# Tuning a nanobody against an SCP2 sterol-binding domain

The target, an SCP2 sterol-binding domain-containing protein from Candidatus Binatus sp.: MTAIADMPVRLADGSTSGLASIVQQFLEQQLADSASRRRRAGRLHGRLGLTATDYRASVTVDFRGDQIAVCDGSAEPLDASIAGTYRSLTELLQGRSNPLIEHLRGRLKVTSRLRNLFLPLRVHRLMKLARDGAR

The starting nanobody: QVQLQESGGGLVQPGGSLRLSCTASESDFIIFYRGWYRQISGKERELVARINNNSDRTDYSDSVKGRFTITRDNTKNTVYLQMNSLKRGDTAVYYCNANAYNPREKEDIWGQGTQVTVSS

Co-folded model of the target and the binder:
Amino acid sequence: MTAIADMPVRLADGSTSGLASIVQQFLEQQLADSASRRRRAGRLHGRLGLTATDYRASVTVDFRGDQIAVCDGSAEPLDASIAGTYRSLTELLQGRSNPLIEHLRGRLKVTSRLRNLFLPLRVHRLMKLARDGAR
Amino acid sequence: QVQLQESGGGLVQPGGSLRLSCTASESDFIIFYRGWYRQISGKERELVARINNNSDRTDYSDSVKGRFTITRDNTKNTVYLQMNSLKRGDTAVYYCNANAYNPREKEDIWGQGTQVTVSS
Repeated sequence: MTAIADMPVRLADGSTSGLASIVQQFLEQQLADSASRRRRAGRLHGRLGLTATDYRASVTVDFRGDQIAVCDGSAEPLDASIAGTYRSLTELLQGRSNPLIEHLRGRLKVTSRLRNLFLPLRVHRLMKLARDGAR
Repeated sequence: QVQLQESGGGLVQPGGSLRLSCTASESDFIIFYRGWYRQISGKERELVARINNNSDRTDYSDSVKGRFTITRDNTKNTVYLQMNSLKRGDTAVYYCNANAYNPREKEDIWGQGTQVTVSS
């Protein structure tokens, strides 16, 4: 049997917020269904901050190559951040919107450091739905 | 603030079938699991069946495996419990349960309960 590891998405110790759980669950679901997505996720490194501005809640997704960690708060330094209303973030996490388009529309504020300029777009590509039976 | 509307239940003879439904109200909460627990008279509430709202992952108690099937219809935000080959020991109040989240809080939400009685 090949030792192809799952890409675990872990809640960091002490990360108990609902937003951390939501982010962890959506990432895990996308990676569980696709070896291709797990391979792409394994090539990602860096910290992506997500902020639901209307709830004043933030999390950090830390792409480590061999795993993904989600923790409460903004764990500086961030390579990129995405901020917006909870609804706008949820649509993004569901793979229903593009972070660059939503940034231009003013619904999301997307920032990236030059060292990892495309991290938000690469993460978006992981989150695009392969199938959506509910719409 | 998720509300669960249960339906189904009633009186049935041994060997019969019933289907329970549980519909979740619209809210800012995201539900990842929904299912049923039951309370047999004189016993503590126990898991019957549970389904992930976004995948095909299910859990069943050993006492109902092969007889009960949980399914979902996300377009109606509804889960169903098909109960076949019912036995007198399945007589209980069945409670719909949901684990729901928004960015600030996690909620464990329960329906009002539905009586299932298996008797001849």

Every structure and binding outcome here is a computed prediction, not an experimental finding. Numbering is sequential along each chain, with no antibody scheme.

The site is mostly helical. The target's Ile22 and Phe26 offer a hydrophobic surface among the polar Ser21, Gln25 and Gln29, with Tyr55 and Tyr86 nearby. The binder covers that surface with Ile30 and Phe32 from CDR1 and Tyr101 from CDR3, while its Asp28, Pro103 and Arg104 meet the tyrosine pair. Each candidate is made from the best design so far, the incumbent.

## CDR1 and its neighbors

Here's my read on D28N/Y101F: probably a loss in predicted affinity. The binder's Asn28 keeps the hydrogen bonds to target Tyr55 and Tyr86, and Phe101 still rests on target Ser21 and Ile22. Binder Lys106 lets go of target Thr16, but the contacts don't reveal whether the missing charge or the missing hydroxyl is responsible.

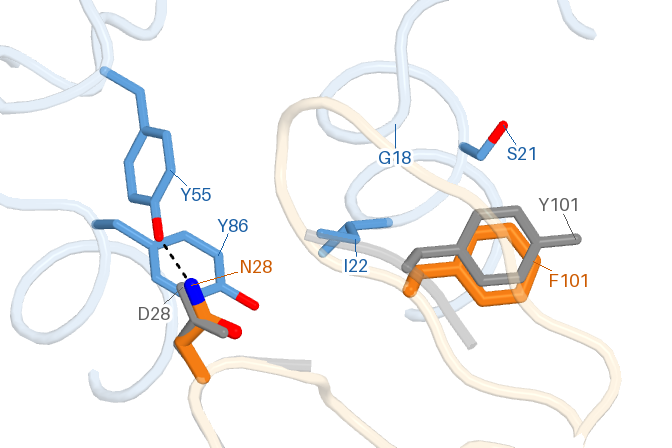
Y101F and D28N, with old side chains in gray, new ones in orange, and target residues including Ser21, Ile22, Tyr55 and Tyr86 in blue. Each close-up shows one of several predicted models, with close polar atoms joined by dashes; the text follows the consensus of the predictions, so the two can differ.

The F32Y candidate's modelled affinity seems lower than the incumbent's. Binder Phe32 lies against target Ile22, Gln25, Phe26 and Gln29, whereas the tyrosine version cannot be placed reliably. My guess is that this snug spot has no room or partner for a hydroxyl.

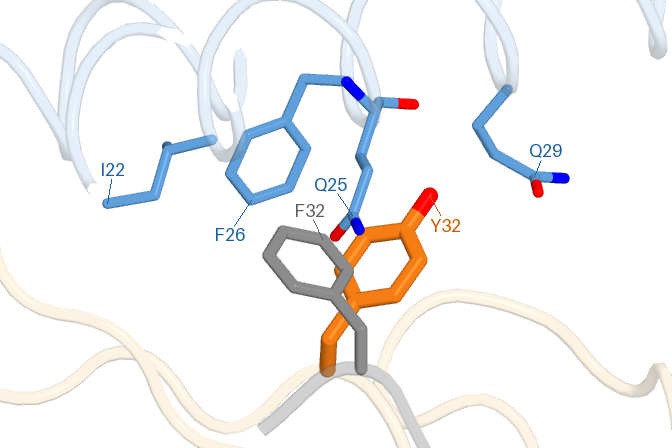
F32Y beside target Ile22, Gln25, Phe26 and Gln29.

The F32I candidate is predicted to bind less tightly than the incumbent. Isoleucine reaches only target Gln25, giving up Ile22, Phe26 and Gln29. Hydrophobicity alone is apparently not enough, and the reach of the flat ring matters.

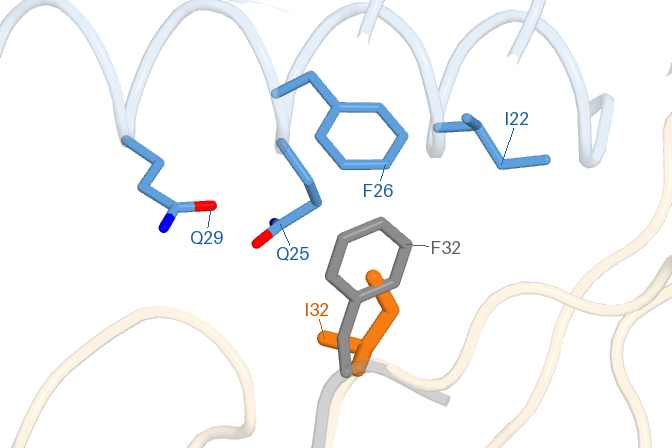
F32I with target Ile22, Gln25, Phe26 and Gln29.

Relative to the incumbent, N54W/Y101H/R104M gives an equivalent predicted binder. In CDR2, binder Asn54 only grazes target Gln29, while Trp54 reaches target Phe26 and Gln94. The binder's His101 keeps its packing and adds a hydrogen bond to target Gln25, and Met104 stays on target Tyr55 but loses arginine's bond to that backbone. Gains and losses may be cancelling.

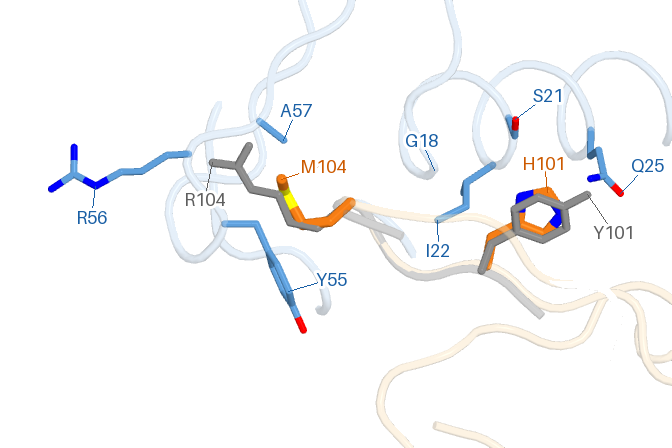
Y101H and R104M near target Ser21, Ile22, Gln25 and Tyr55.

D28R is expected to leave the strength of the complex about unchanged. Arginine gives up aspartate's hydrogen bonds to target Tyr55 and Tyr86 and finds no lasting partner. Binder Phe29 now leans on those tyrosines, which may compensate. The starting design remains the incumbent.

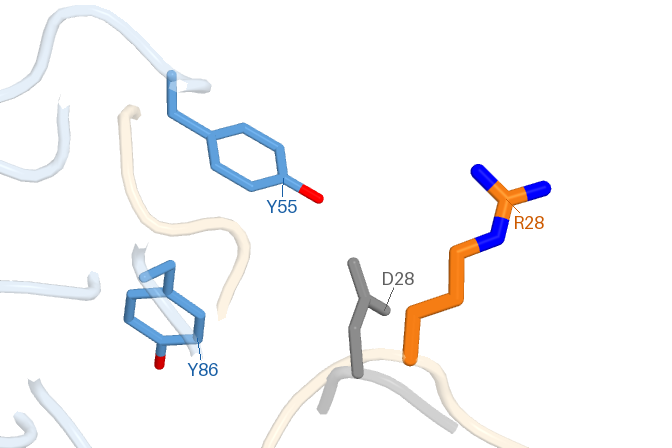
D28R beside target Tyr55 and Tyr86.

## CDR2 and the tip of CDR3

With N54Y, predicted binding improves greatly over the incumbent. Where asparagine hardly reaches target Gln29, tyrosine lies against target Phe26 and Gln94, and binder Asn52 gains a hydrogen bond to target Gln29. The ring probably helps by burying more of the target's exposed phenylalanine. Tryptophan makes the same packing contacts, so either it fits less well or its companion mutations mask a benefit. N54Y is carried forward.

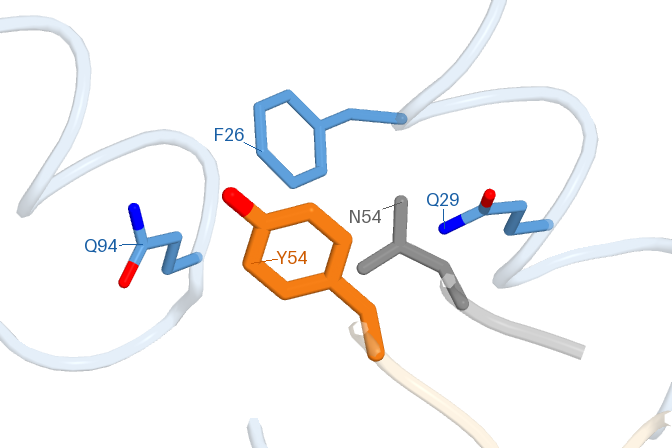
N54Y with target Phe26, Gln29 and Gln94.

My read on N52Q/P103Y/R104I: probably no real difference in computed affinity. Binder Gln52 packs against target Gln29 instead of hydrogen bonding to it, and the binder's Phe32, Asn53 and Tyr54 gain backbone hydrogen bonds with that glutamine. In CDR3, Tyr103 keeps proline's contacts, but Ile104 slips off target Tyr55. Hydrogen bonds from binder Asp28, Tyr101 and Lys106 also go, so this looks like an even trade.

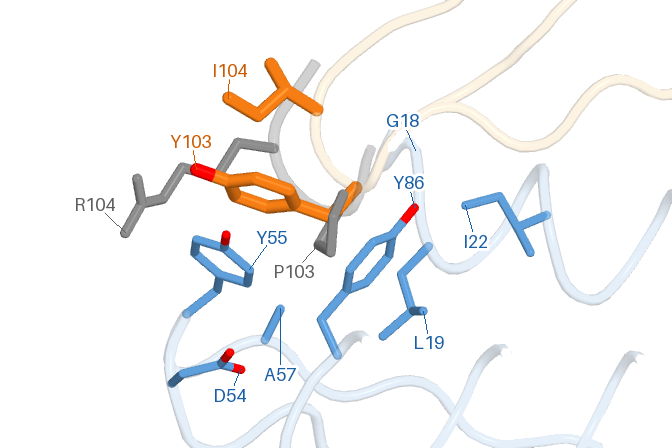
P103Y and R104I among target Gly18, Leu19, Tyr55 and Tyr86.

For D56N/P103Y, modelled affinity appears lower than the incumbent's. Neither residue at binder position 56 holds on to the target. Binder Tyr103, like proline, bonds backbone to backbone with target Gly18 and Leu19 and touches Tyr55 and Tyr86. Around it, though, target Tyr55 loses its hydrogen bond with binder Asp28 and its packing with Arg104.

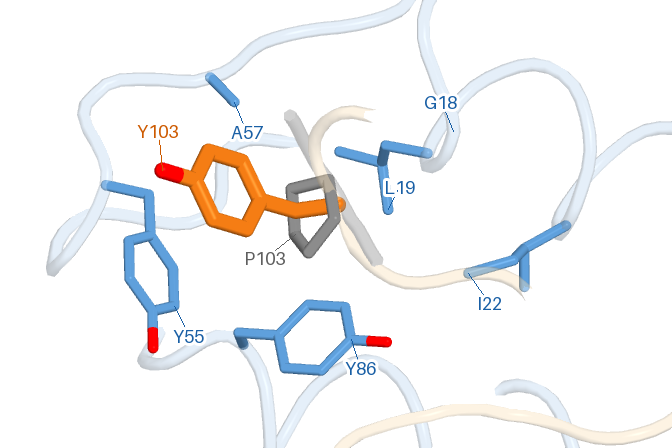
P103Y with target Gly18, Leu19, Tyr55 and Tyr86.

N52R/R104I should, by prediction, bind about as well as the incumbent. Binder Arg52 trades a hydrogen bond for packing on target Gln29, which gains backbone hydrogen bonds with binder Phe32 and Tyr54. The binder's Ile104 takes over arginine's contact with target Tyr55, while Tyr101 and Lys106 lose hydrogen bonds, perhaps offsetting the gains.

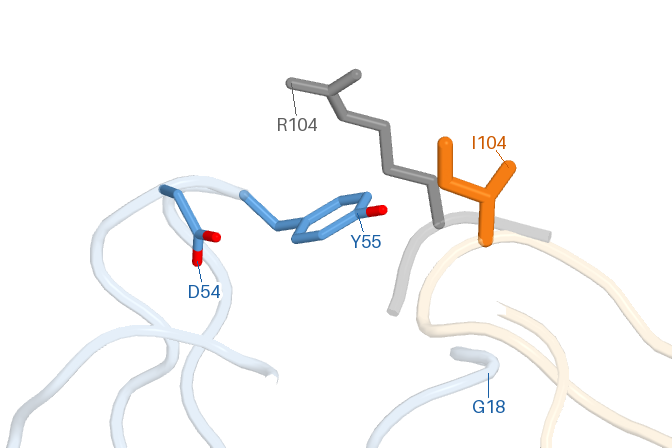
R104I near target Gly18, Asp54 and Tyr55.

Relative to the incumbent, P103Y alone makes a poorer predicted binder. The position keeps its partners, but binder Asp28 again loses its hydrogen bond to target Tyr55, Arg104 leaves that ring, and Lys106 loses its bond to target Thr16. I infer that the bulkier side chain disturbs its neighbors in this background.

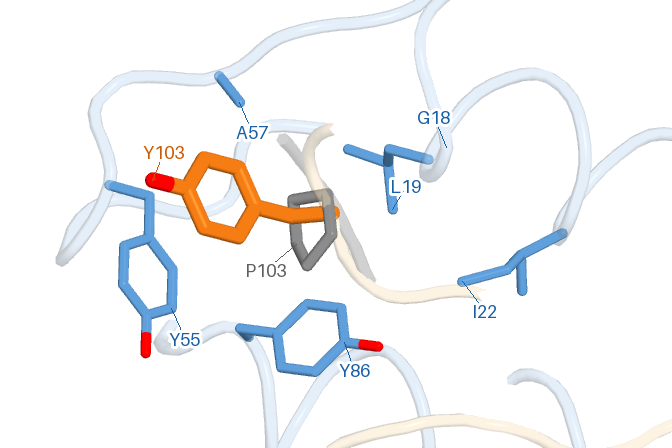
P103Y beside target Gly18, Leu19, Ile22, Tyr55 and Tyr86.

D28V/P103M/K106H is expected to weaken the complex severely. In the incumbent, these binder positions hold target Tyr55, Tyr86 and the stretch from Thr16 to Leu19. The candidate has no trustworthy bound arrangement, so I can't assign blame, though changing so much of one edge may leave it unanchored.

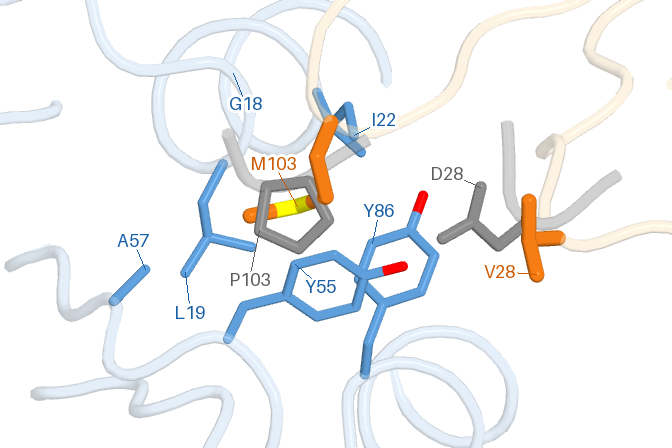
P103M and D28V with target Gly18, Leu19, Tyr55 and Tyr86.

With I30P/Y54R/E105Y, computed binding deteriorates sharply. Binder positions 30 and 54 both leave target Phe26, and the nanobody shifts. Its Pro30 sits on target Tyr86 and Thr90, and Tyr105 stays peripheral. Binder Arg54 finds a hydrogen bond to target Gln30 and a salt bridge with Asp33, but these seemingly don't make up for the lost hydrophobic cover.

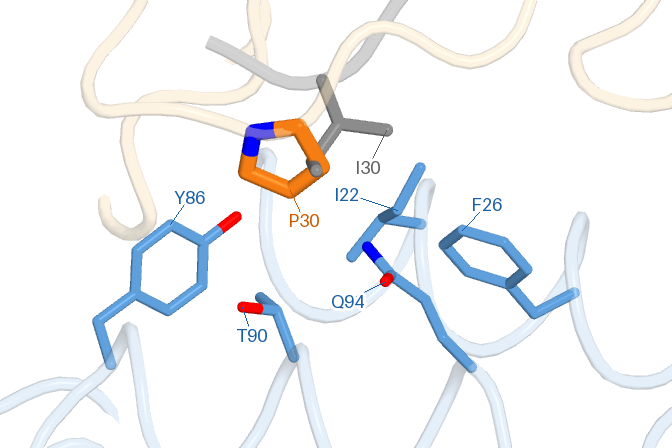
I30P among target Ile22, Phe26, Tyr86, Thr90 and Gln94.

My read on D56N alone: probably no change in predicted affinity. This CDR2 position makes no persistent target contact before or after, so its charge seems to matter little. The incumbent still carries only N54Y.

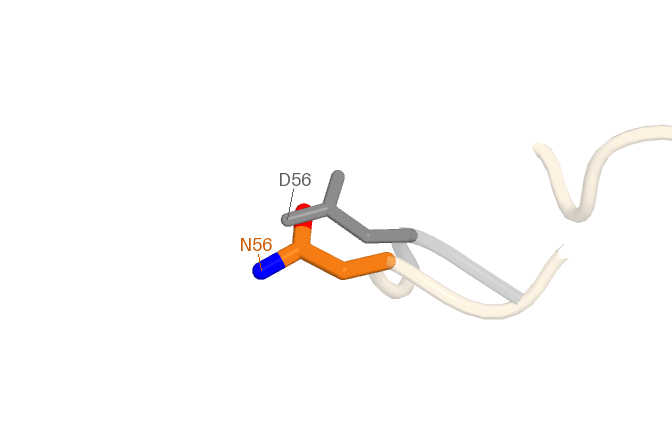
D56N, with no target residue close enough to be drawn.

The N52Q/D56N/P103Y candidate's modelled affinity seems higher than the incumbent's. Binder Gln52 settles against target Gln29, which again gains backbone hydrogen bonds with binder Phe32, Asn53 and Tyr54. The binder's Asn56 now makes a backbone hydrogen bond to target Asp33. Binder Tyr103 keeps proline's contacts, with the familiar losses around target Tyr55.

N52Q is all that separates this candidate from the unfavorable D56N/P103Y, so it earns credit in this setting, probably by seating CDR2 more closely. Context matters, since it brings no net gain alongside P103Y/R104I. All three mutations are carried forward.

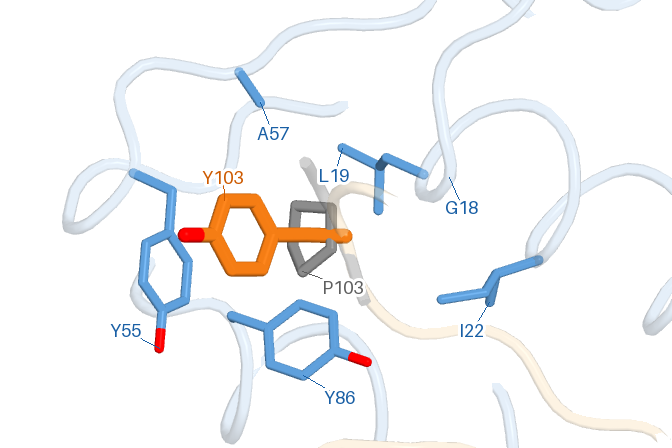
P103Y near target Gly18, Leu19, Ala57, Tyr55 and Tyr86.

Y103H/R104L is predicted to bind more tightly than the incumbent. Binder Arg104 by now only brushes target Gly18, whereas Leu104 nestles among target Gly18, Leu19, Tyr55 and Tyr86. Binder His103 stays on both tyrosines, exchanging the backbone bonds with target Gly18 and Leu19 for one to Tyr86. The smaller ring may make room for leucine to fill a hydrophobic hollow, though neither mutation is tested alone. Both are carried forward.

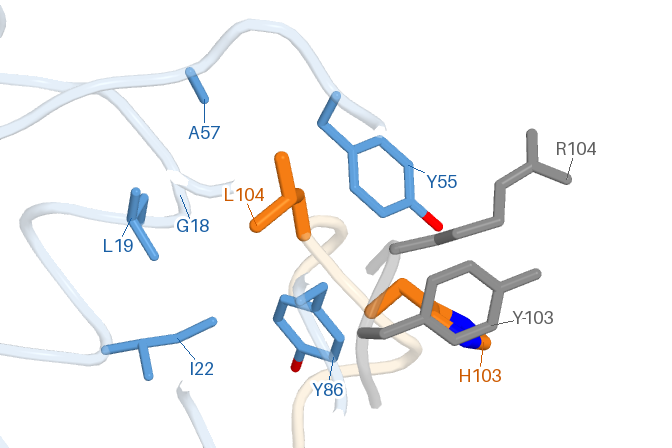
Y103H and R104L, with the old binder laid onto the new pose, among target Gly18, Leu19, Tyr55 and Tyr86.

## The center and rim of the interface

Relative to the incumbent, I30E/F32I/N53E makes a far poorer predicted binder. Binder Glu30 gains hydrogen bonds to target Thr90 and Gln94, but puts a charge against Ile22 and Phe26, where shedding water is probably costly. Binder Ile32 loses the ring's packing on target Ile22 and Gln29, echoing F32I alone. The binder's Glu53 keeps the backbone bond to target Gln29.

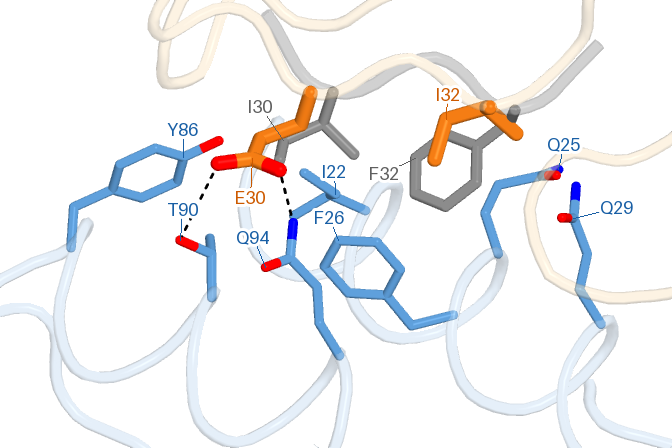
I30E and F32I with target Ile22, Phe26, Gln29, Thr90 and Gln94.

R57G/L104T is expected to weaken the complex greatly. Glycine removes binder Arg57's contact with target Ala32, along with its unfavorable closeness to target Arg38. Threonine, smaller and more polar than leucine, only skims target Gly18, and the nanobody shifts. Emptying the hollow is a plausible cause, but a more flexible CDR2 could contribute.

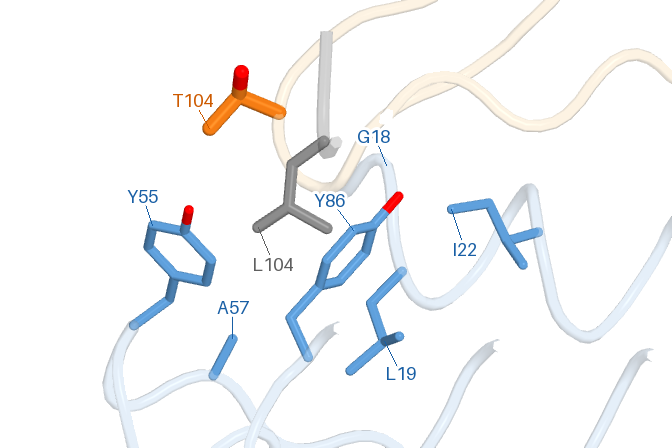
L104T beside target Gly18, Leu19, Tyr55 and Tyr86.

With Y54S/R57L/Y101L, predicted binding falls far below the incumbent's. The mutations replace binder Tyr54, which covers target Phe26 and hydrogen bonds to Gln94; binder Arg57, on target Ala32; and binder Tyr101, on target Ser21 and Ile22. No dependable placement emerges, so the loss of the rings is only a likely explanation.

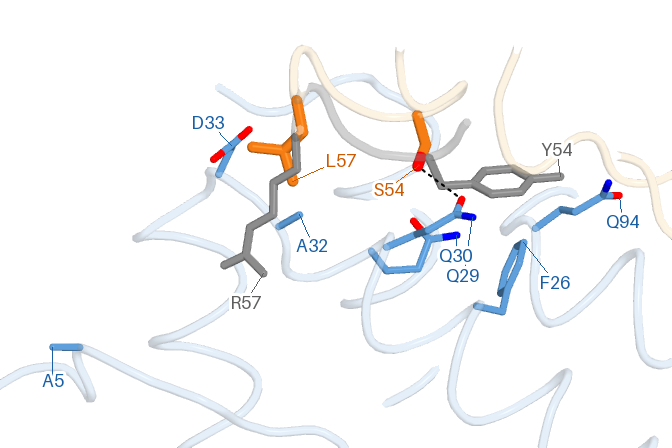
Y54S and R57L near target Phe26, Gln29, Ala32, Asp33 and Gln94.

## The whole interface

The best design carries N52Q/N54Y/D56N/P103H/R104L. It has a confidently modelled interface and is predicted to bind far better than the start.

Its sequence: QVQLQESGGGLVQPGGSLRLSCTASESDFIIFYRGWYRQISGKERELVARIQNYSNRTDYSDSVKGRFTITRDNTKNTVYLQMNSLKRGDTAVYYCNANAYNHLEKEDIWGQGTQVTVSS

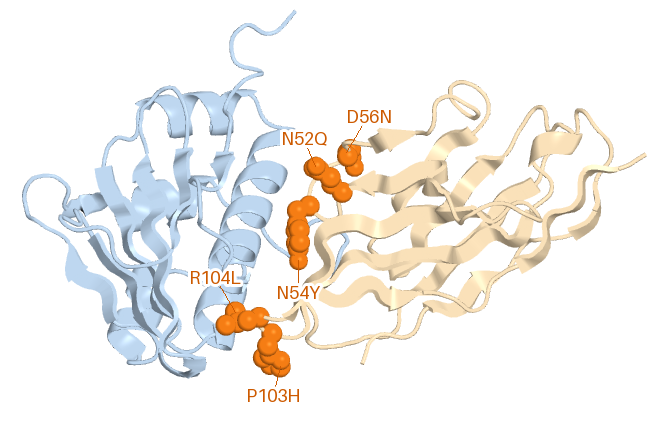
The final complex, with the target in pale blue, the binder in pale orange, and side chains that differ from the start as orange spheres.

The predictions favor hydrophobic cover over the target's Ile22 and Phe26. The clearest evidence is for phenylalanine at binder position 32 and tyrosine at 54, with Ile30 and Tyr101 completing the patch. In CDR2, they favor glutamine at 52, in combination with the other retained mutations, and backbone hydrogen bonds to target Gln29 and Asp33. Against the target's Tyr55 and Tyr86, they favor histidine at 103 paired with leucine at 104.

They argue against tyrosine or isoleucine at binder position 32, and against tyrosine at 103 on its own. Less certainly, because the mutations come in groups, they disfavor proline or glutamate at 30, arginine or serine at 54, and threonine at 104. On this target, new polar contacts are not predicted to rescue a candidate that gives up its central aromatic packing.